# Shaping a minibinder against NusB

The starting design is a 63-residue helical minibinder set against NusB, a bacterial transcription antitermination protein.

Target: MRKVGIKSRRKARQLALEVAYRLDLLSEEVNSTCQDVLSREECDNMCREFLTVIITSLEQHIDKIDELIKDSLVNWDFDRLSYIERAIMRIAVAELLGAADVPYKVTLSEAVELAKTYSTPSAAAFINGILDNIVEKLGIKKE

Starting binder: MSRAEQKRRALRLLKKLYEVYKKAKKAGDEKEMESIKKVAEHWVKPHFPEPYEKHMRKLAAVR

Predicted starting complex, target first:
């Protein structure tokens, strides 16, 4: 049986990362930024739908998301995270909160891959540790 | 969204990336410096003709 929507959801996460990064860095308006990223490459209906899930969750829960990240940092200030690390963690936590049908191990694995692409292998390991802690804090192990 | 508007937004992003890169270099934040280069490569470079690669390389070479 083929894994339906894996490529679409992966594309959506990549677009969500760009949106989250630009919202943080440039203070852009979210709908305008989403429209920009959606206009540049093919994004099928599943990709568009999943992007919407992530971004809606991010907006709706941003304070909780940032609090969860802050509480999981050890000897590290939230404001000293690189912009890309913060964006990756934000969209991953937004997915954990907003996409209950996605196993958390998939969410974490995809976040690690984004970190390898847009940052460093050491950042990927760091992000994985933080997200694993957040998964535990959220009580996500029931499926 | 038009291609011209996409390029304008990409240039705005590049300008901000340059500012962040300079601050990161002054602070010795090598992680942020490397990520800025990758971000520019993935989210700015595709919007521009080949001559723009020279500008991207200038960003990467900021000291």
């Amino acid at each position: 049986m083929r894994k339906v929507g894996i490529k679409s959801r992966r594309k959506a996460r990549q677009l969500a990362l760009e949106v989250a990064y630009r919202l943080d860095l440039l203070s852009e308006e979210v709908n305008s930024t989403c429209q920009d990223v959606l206009s540049r490459e093919e994004c099928d209906n599943m990709c568009r739908e999943f992007l919407t899930v992530i971004i809606t969750s991010l907006e709706q829960h941003i304070d909780k998301i940032d609090e969860l990240i802050k509480d999981s940092l050890v000897n590290w200030d939230f404001d000293r995270l690189s912009y890309i690390e913060r964006a990756i963690m934000r969209i991953a936590v937004a997915e954990l909160l907003g996409a209950a049908d996605v196993p958390y191990k998939v969410t974490l694995s995809e976040a690690v891959e984004l970190a390898k692409t847009y940052s460093t292998p050491s950042a990927a390991a760091f992000i994985n540790g933080i997200l694993d802690n957040i998964v535990e804090k959220l009580g996500i192990k029931k499926e | 969204m038009s291609r011209a508007e996409q390029k304008r937004r990409a240039l705005r992003l590049l300008k901000k990336l340059y500012e962040v890169y300079k601050k990161a270099k002054k602070a010795g934040d090598e992680k942020e410096m490397e990520s800025i280069k990758k971000v520019a490569e993935h989210w700015v470079k595709p919007h521009f003709p080949e001559p723009y690669e020279k500008h991207m390389r200038k960003l990467a070479a900021v000291r």

The binder's first helix runs past target Asp36, Leu26 and Tyr21. Its second lies along target Ile84 and Tyr118, with binder Trp43 reaching target Leu17, Glu18 and Tyr21. All structures and effects of sequence changes here are computed predictions, not measurements.

## 1. A4E and R12E

Problem: Do A4E and R12E make a weaker binder?

Solution: No, predicted binding is equivalent. Binder position 4 makes no lasting contact, while Glu12 trades a salt bridge to target Glu28 for a like-charge pairing. That bridge appears dispensable. The starting design remains the current lead.

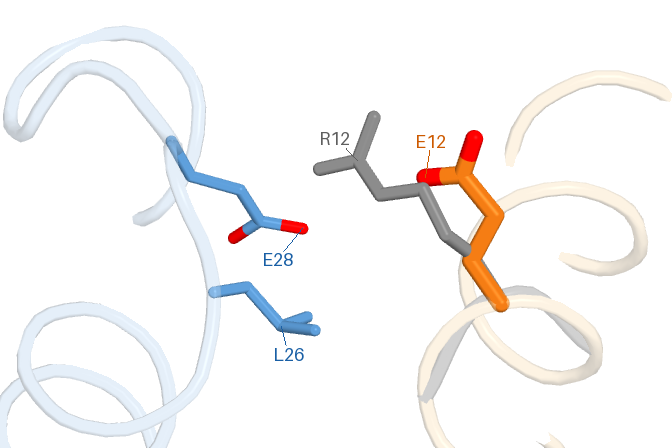
R12E near target Leu26 and Glu28, with the old side chain gray, the new one orange and target residues blue. Each close-up shows one of several predicted models, with close polar atoms joined by dashes; a bond that most other predictions lack is treated as absent in the text.

## 2. H47Y

Problem: Is H47Y a gain-of-binding replacement?

Solution: No, it is predicted to be neutral. Binder His47 rests against target Arg40, which tyrosine only grazes. A new salt bridge from binder Arg9 to target Asp36 may compensate.

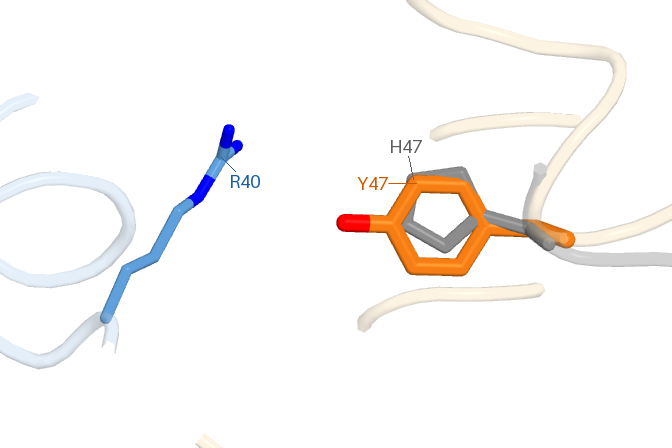
H47Y beside target Arg40.

## 3. S35E and W43F

Problem: Should I worry that S35E and W43F might wreck binding?

Solution: No, they are expected to enhance it, and this candidate becomes the current lead. On the second helix, binder Glu35 adds hydrogen bonds to target Ser82 and Ser119, despite the negative target Glu85 nearby. The smaller Phe43 ring keeps tryptophan's contacts except target Ile84, which binder Val39 now meets. Either replacement could be responsible.

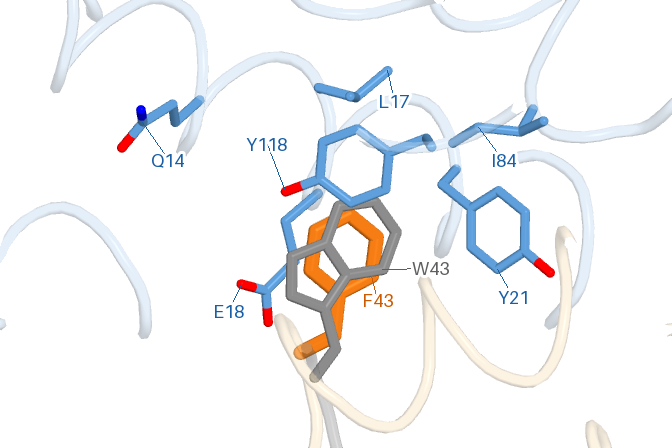
W43F among target Leu17, Glu18, Tyr21, Ile84 and Tyr118.

## 4. L13Y and E35M

Problem: Is L13Y with E35M a downgrade from the current lead?

Solution: Yes, a large predicted downgrade. Binder Met35 loses the hydrogen bonds to target Ser82 and Ser119. The bulkier binder Tyr13 reaches target Tyr21 and Leu25, while binder Phe43 loses touch with that tyrosine. Crowding, lost polar bonds or both may be responsible.

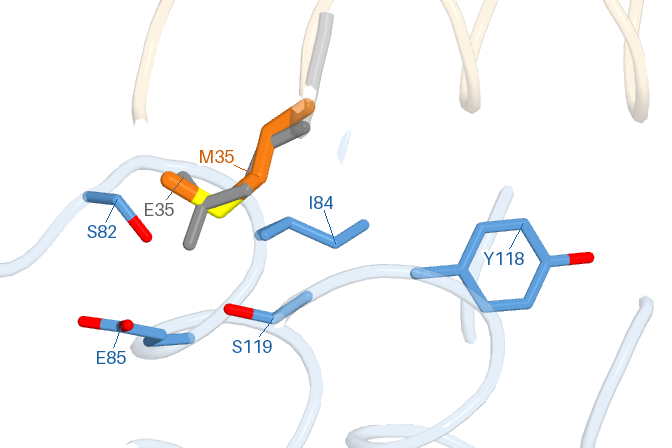
E35M near target Ser82, Ile84 and Ser119.

## 5. P49K

Problem: Does P49K weaken the binder?

Solution: No, modelled binding is about the same. Neither proline nor lysine at this third-helix position steadily touches NusB.

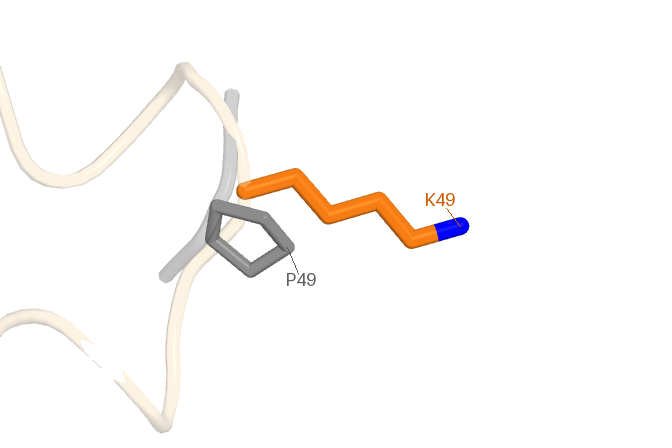
P49K, with no target residue close enough to draw.

## 6. Q6D

Problem: Does Q6D count as a gain in binding?

Solution: No, it is predicted to lose binding. Binder Gln6 hydrogen-bonds to target Asp36 and Ser39. Aspartate gives up those bonds and puts a negative charge beside Asp36, where repulsion is likely.

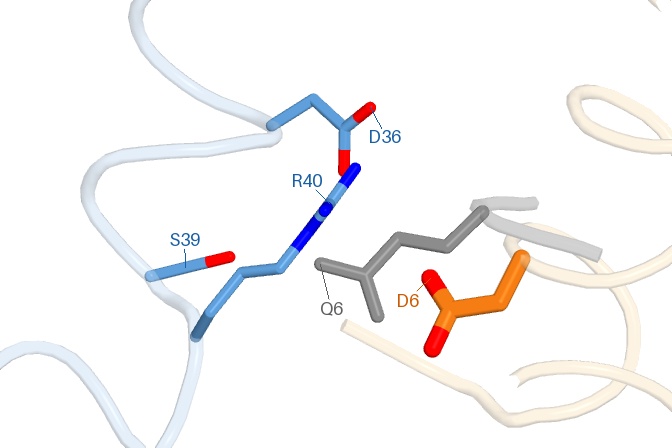
Q6D near target Asp36, Ser39 and Arg40.

## 7. R9I and K31E

Problem: Are R9I and K31E cause for concern?

Solution: Yes, binding is predicted to worsen. Binder Ile9 loses arginine's hydrogen bond to target Ser32. Binder Glu31 gains one to target Thr120, but replaces a salt bridge to target Glu85 with like charges. Repulsion is a plausible cause, though the replacements are not tested separately.

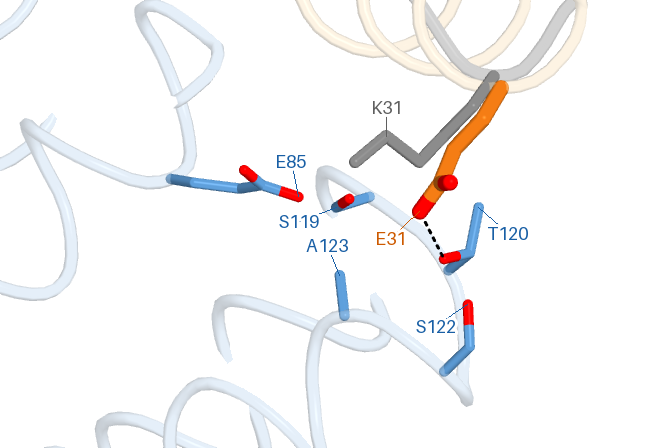
K31E near target Glu85 and Thr120.

## 8. K16G

Problem: Is K16G a step down from the current lead?

Solution: No, the prediction is a lateral move. Binder Lys16 leans on target Leu25 and Leu26, which glycine scarcely reaches. New contacts, from binder Leu13 to target Tyr21 and binder Val20 to target Tyr83, may offset the loss.

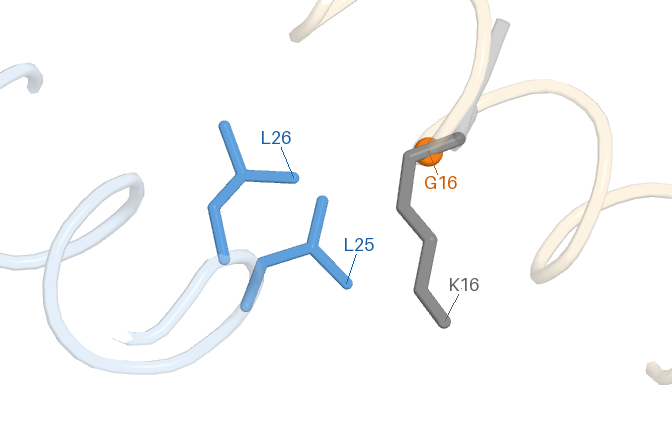
K16G beside target Leu25 and Leu26.

## 9. E41L

Problem: Might E41L make this a weaker binder?

Solution: No, computed binding is equivalent. Although position 41 belongs to the second helix, neither side chain engages the target consistently.

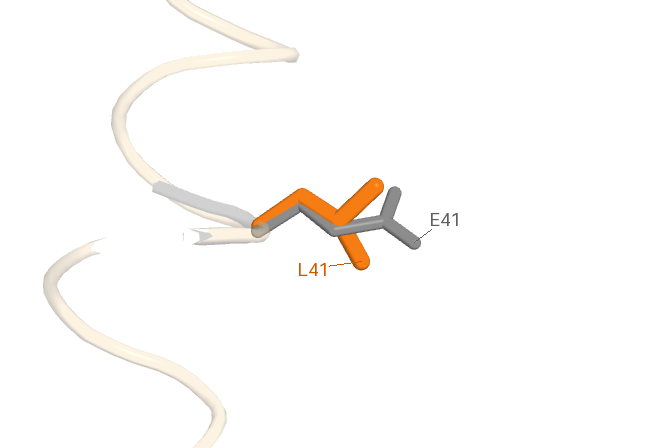
E41L, with no target residue near enough to show.

## 10. R9A and E35Y

Problem: Should R9A with E35Y be considered a gain-of-binding candidate?

Solution: No, predicted binding falls. Binder Ala9 loses the hydrogen bond to target Ser32. Binder Tyr35 bonds to target Glu85 instead of Ser82 and Ser119. Its ring may suit this site poorly, but the alanine could also contribute.

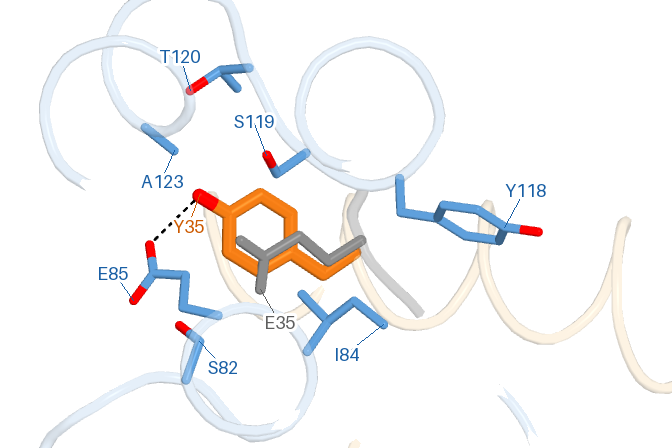
E35Y among target Ser82, Ile84, Glu85 and Ser119.

## 11. R9Q

Problem: Should I fear that R9Q spoils binding?

Solution: No, it seems to leave predicted binding alone. Binder Gln9 loses the bond to target Ser32 but also removes a positive charge near target Arg22, so the effects may cancel. Losing that bond need not be costly in itself.

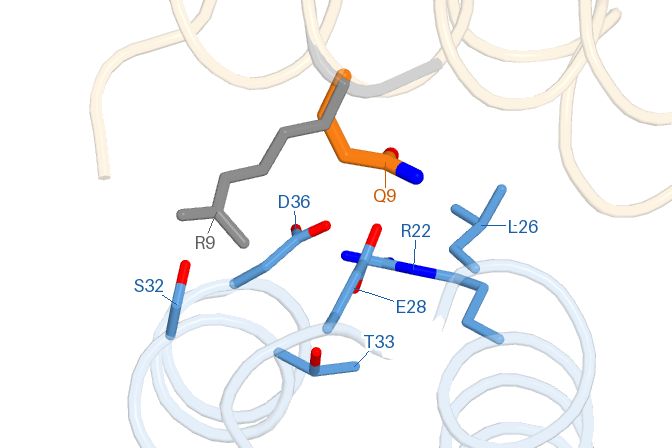
R9Q near target Arg22, Glu28, Ser32 and Asp36.

## 12. K38E

Problem: Would K38E be a downgrade?

Solution: No, it is modelled as a sideways step. Binder Glu38 stays against target Tyr118 but loses lysine's hydrogen bond to the backbone of target Ser119, which appears to matter little.

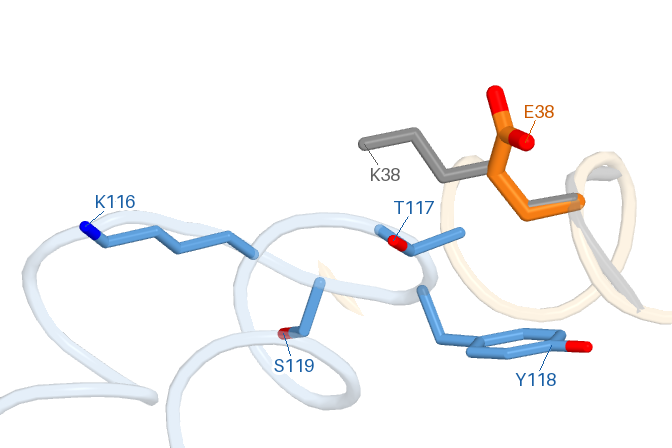
K38E near target Tyr118 and Ser119.

## 13. K31R

Problem: Does K31R loosen the hold on NusB?

Solution: No, the predicted hold is similar. Arginine preserves the positive charge and the salt bridge to target Glu85.

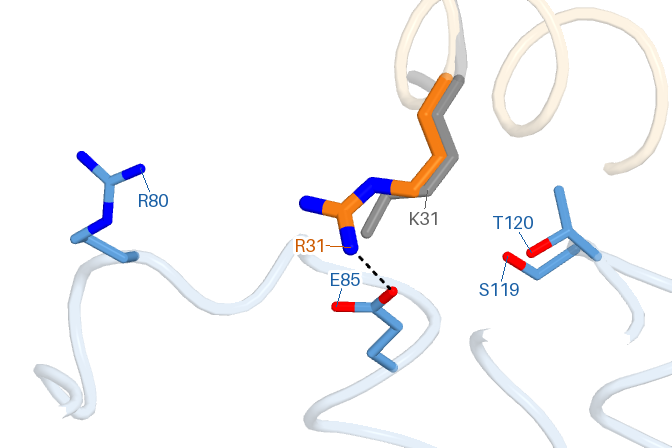
K31R near target Glu85 and Thr120.

## 14. Q6Y and E35S

Problem: Do Q6Y and E35S bring a gain in binding?

Solution: No, the computed effect is neutral. Binder Tyr6 keeps a hydrogen bond to target Ser39 and meets Arg40, while losing the bonds to Asp36. Binder Ser35 gives up the bonds to target Ser82 and Ser119. Either Glu35 contributes little or Tyr6 makes up for it.

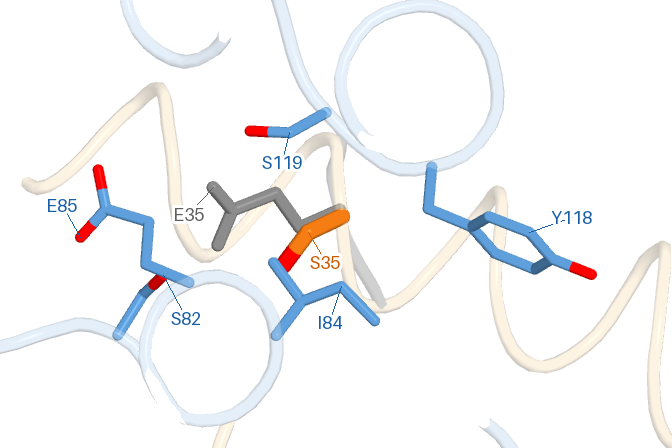
E35S near target Ser82, Ile84 and Ser119.

## 15. E32Q and H42F

Problem: Is there reason to worry about E32Q with H42F?

Solution: Yes, binding is expected to worsen. Binder Gln32 settles against target Tyr83, and binder Phe42 keeps histidine's contacts with target Thr117 and Tyr118. However, the binder shifts, and its Met1 and Gln6 lose contacts with target Asp36. The local contacts do not reveal which replacement is responsible.

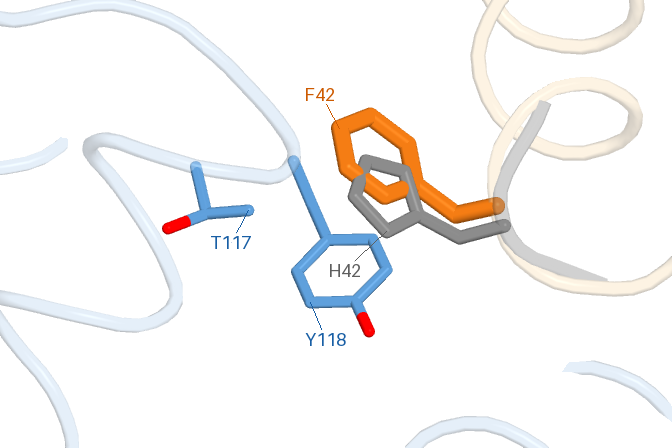
H42F beside target Thr117 and Tyr118.

## 16. F43N

Problem: Should F43N be considered a downgrade from the current lead?

Solution: Yes, predicted binding is far worse. Binder Phe43 nestles among target Leu17, Glu18, Tyr21 and Tyr118. With asparagine, the binder cannot be placed reliably. A small polar amide probably cannot replace the ring against this largely nonpolar patch.

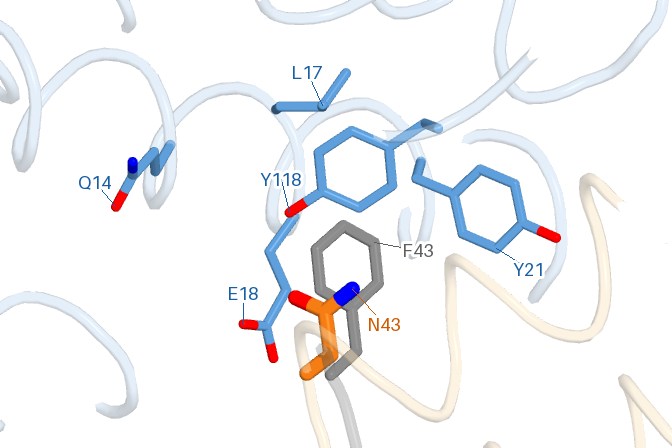
F43N laid onto the earlier design's pose, near target Leu17, Glu18, Tyr21 and Tyr118.

## 17. H55F

Problem: Does H55F make a weaker binder?

Solution: It is predicted to be stronger, in fact, and becomes the current lead. Neither side chain at this third-helix position steadily contacts NusB. Elsewhere, binder His47 gains a hydrogen bond to target Arg40, while binder Gln6 loses those to target Asp36. The contacts offer no clear explanation, though phenylalanine might stabilize the binder's own fold.

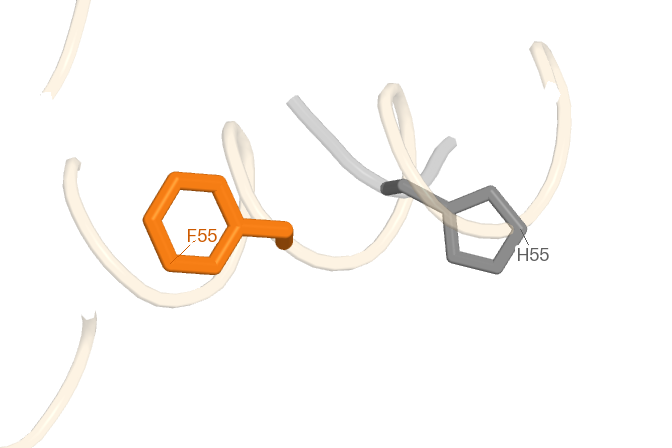
H55F, with no target residue close enough to draw.

## What NusB wants from a binder

The best design carries S35E, W43F and H55F. Its predicted binding is far better than the starting design's, and its interface is modelled with confidence.

Final binder: MSRAEQKRRALRLLKKLYEVYKKAKKAGDEKEMEEIKKVAEHFVKPHFPEPYEKFMRKLAAVR

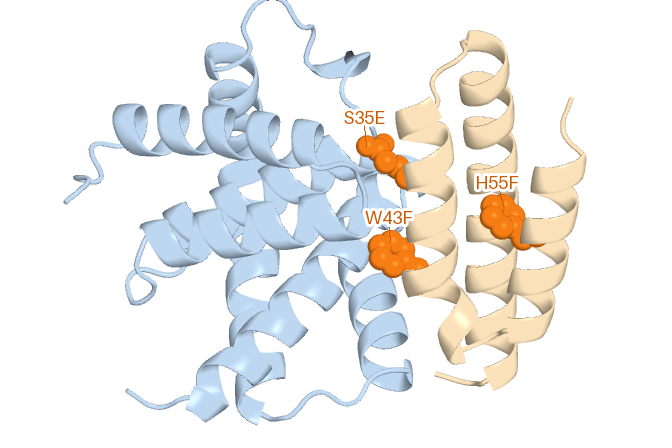
The final complex, with the target pale blue, the binder pale orange and side chains that differ from the start as orange spheres.

The predictions favor an aromatic ring at binder position 43, against target Leu17, Tyr21 and Tyr118. Binder Leu13, Leu17 and Val39 supply further nonpolar contact. At position 31, lysine or arginine suits target Glu85. Position 6 appears to suit an uncharged side chain that hydrogen-bonds to target Ser39. Binder Glu35 links target Ser82 and Ser119, although serine is tolerated there alongside Tyr6. Away from the interface, phenylalanine is favored over histidine at position 55.

The clearest things to avoid are asparagine at binder position 43 and aspartate at 6. The predictions also disfavor candidates with methionine or tyrosine at 35, tyrosine at 13, glutamate at 31 or phenylalanine at 42, but each comes with a second replacement, so its individual cost is uncertain.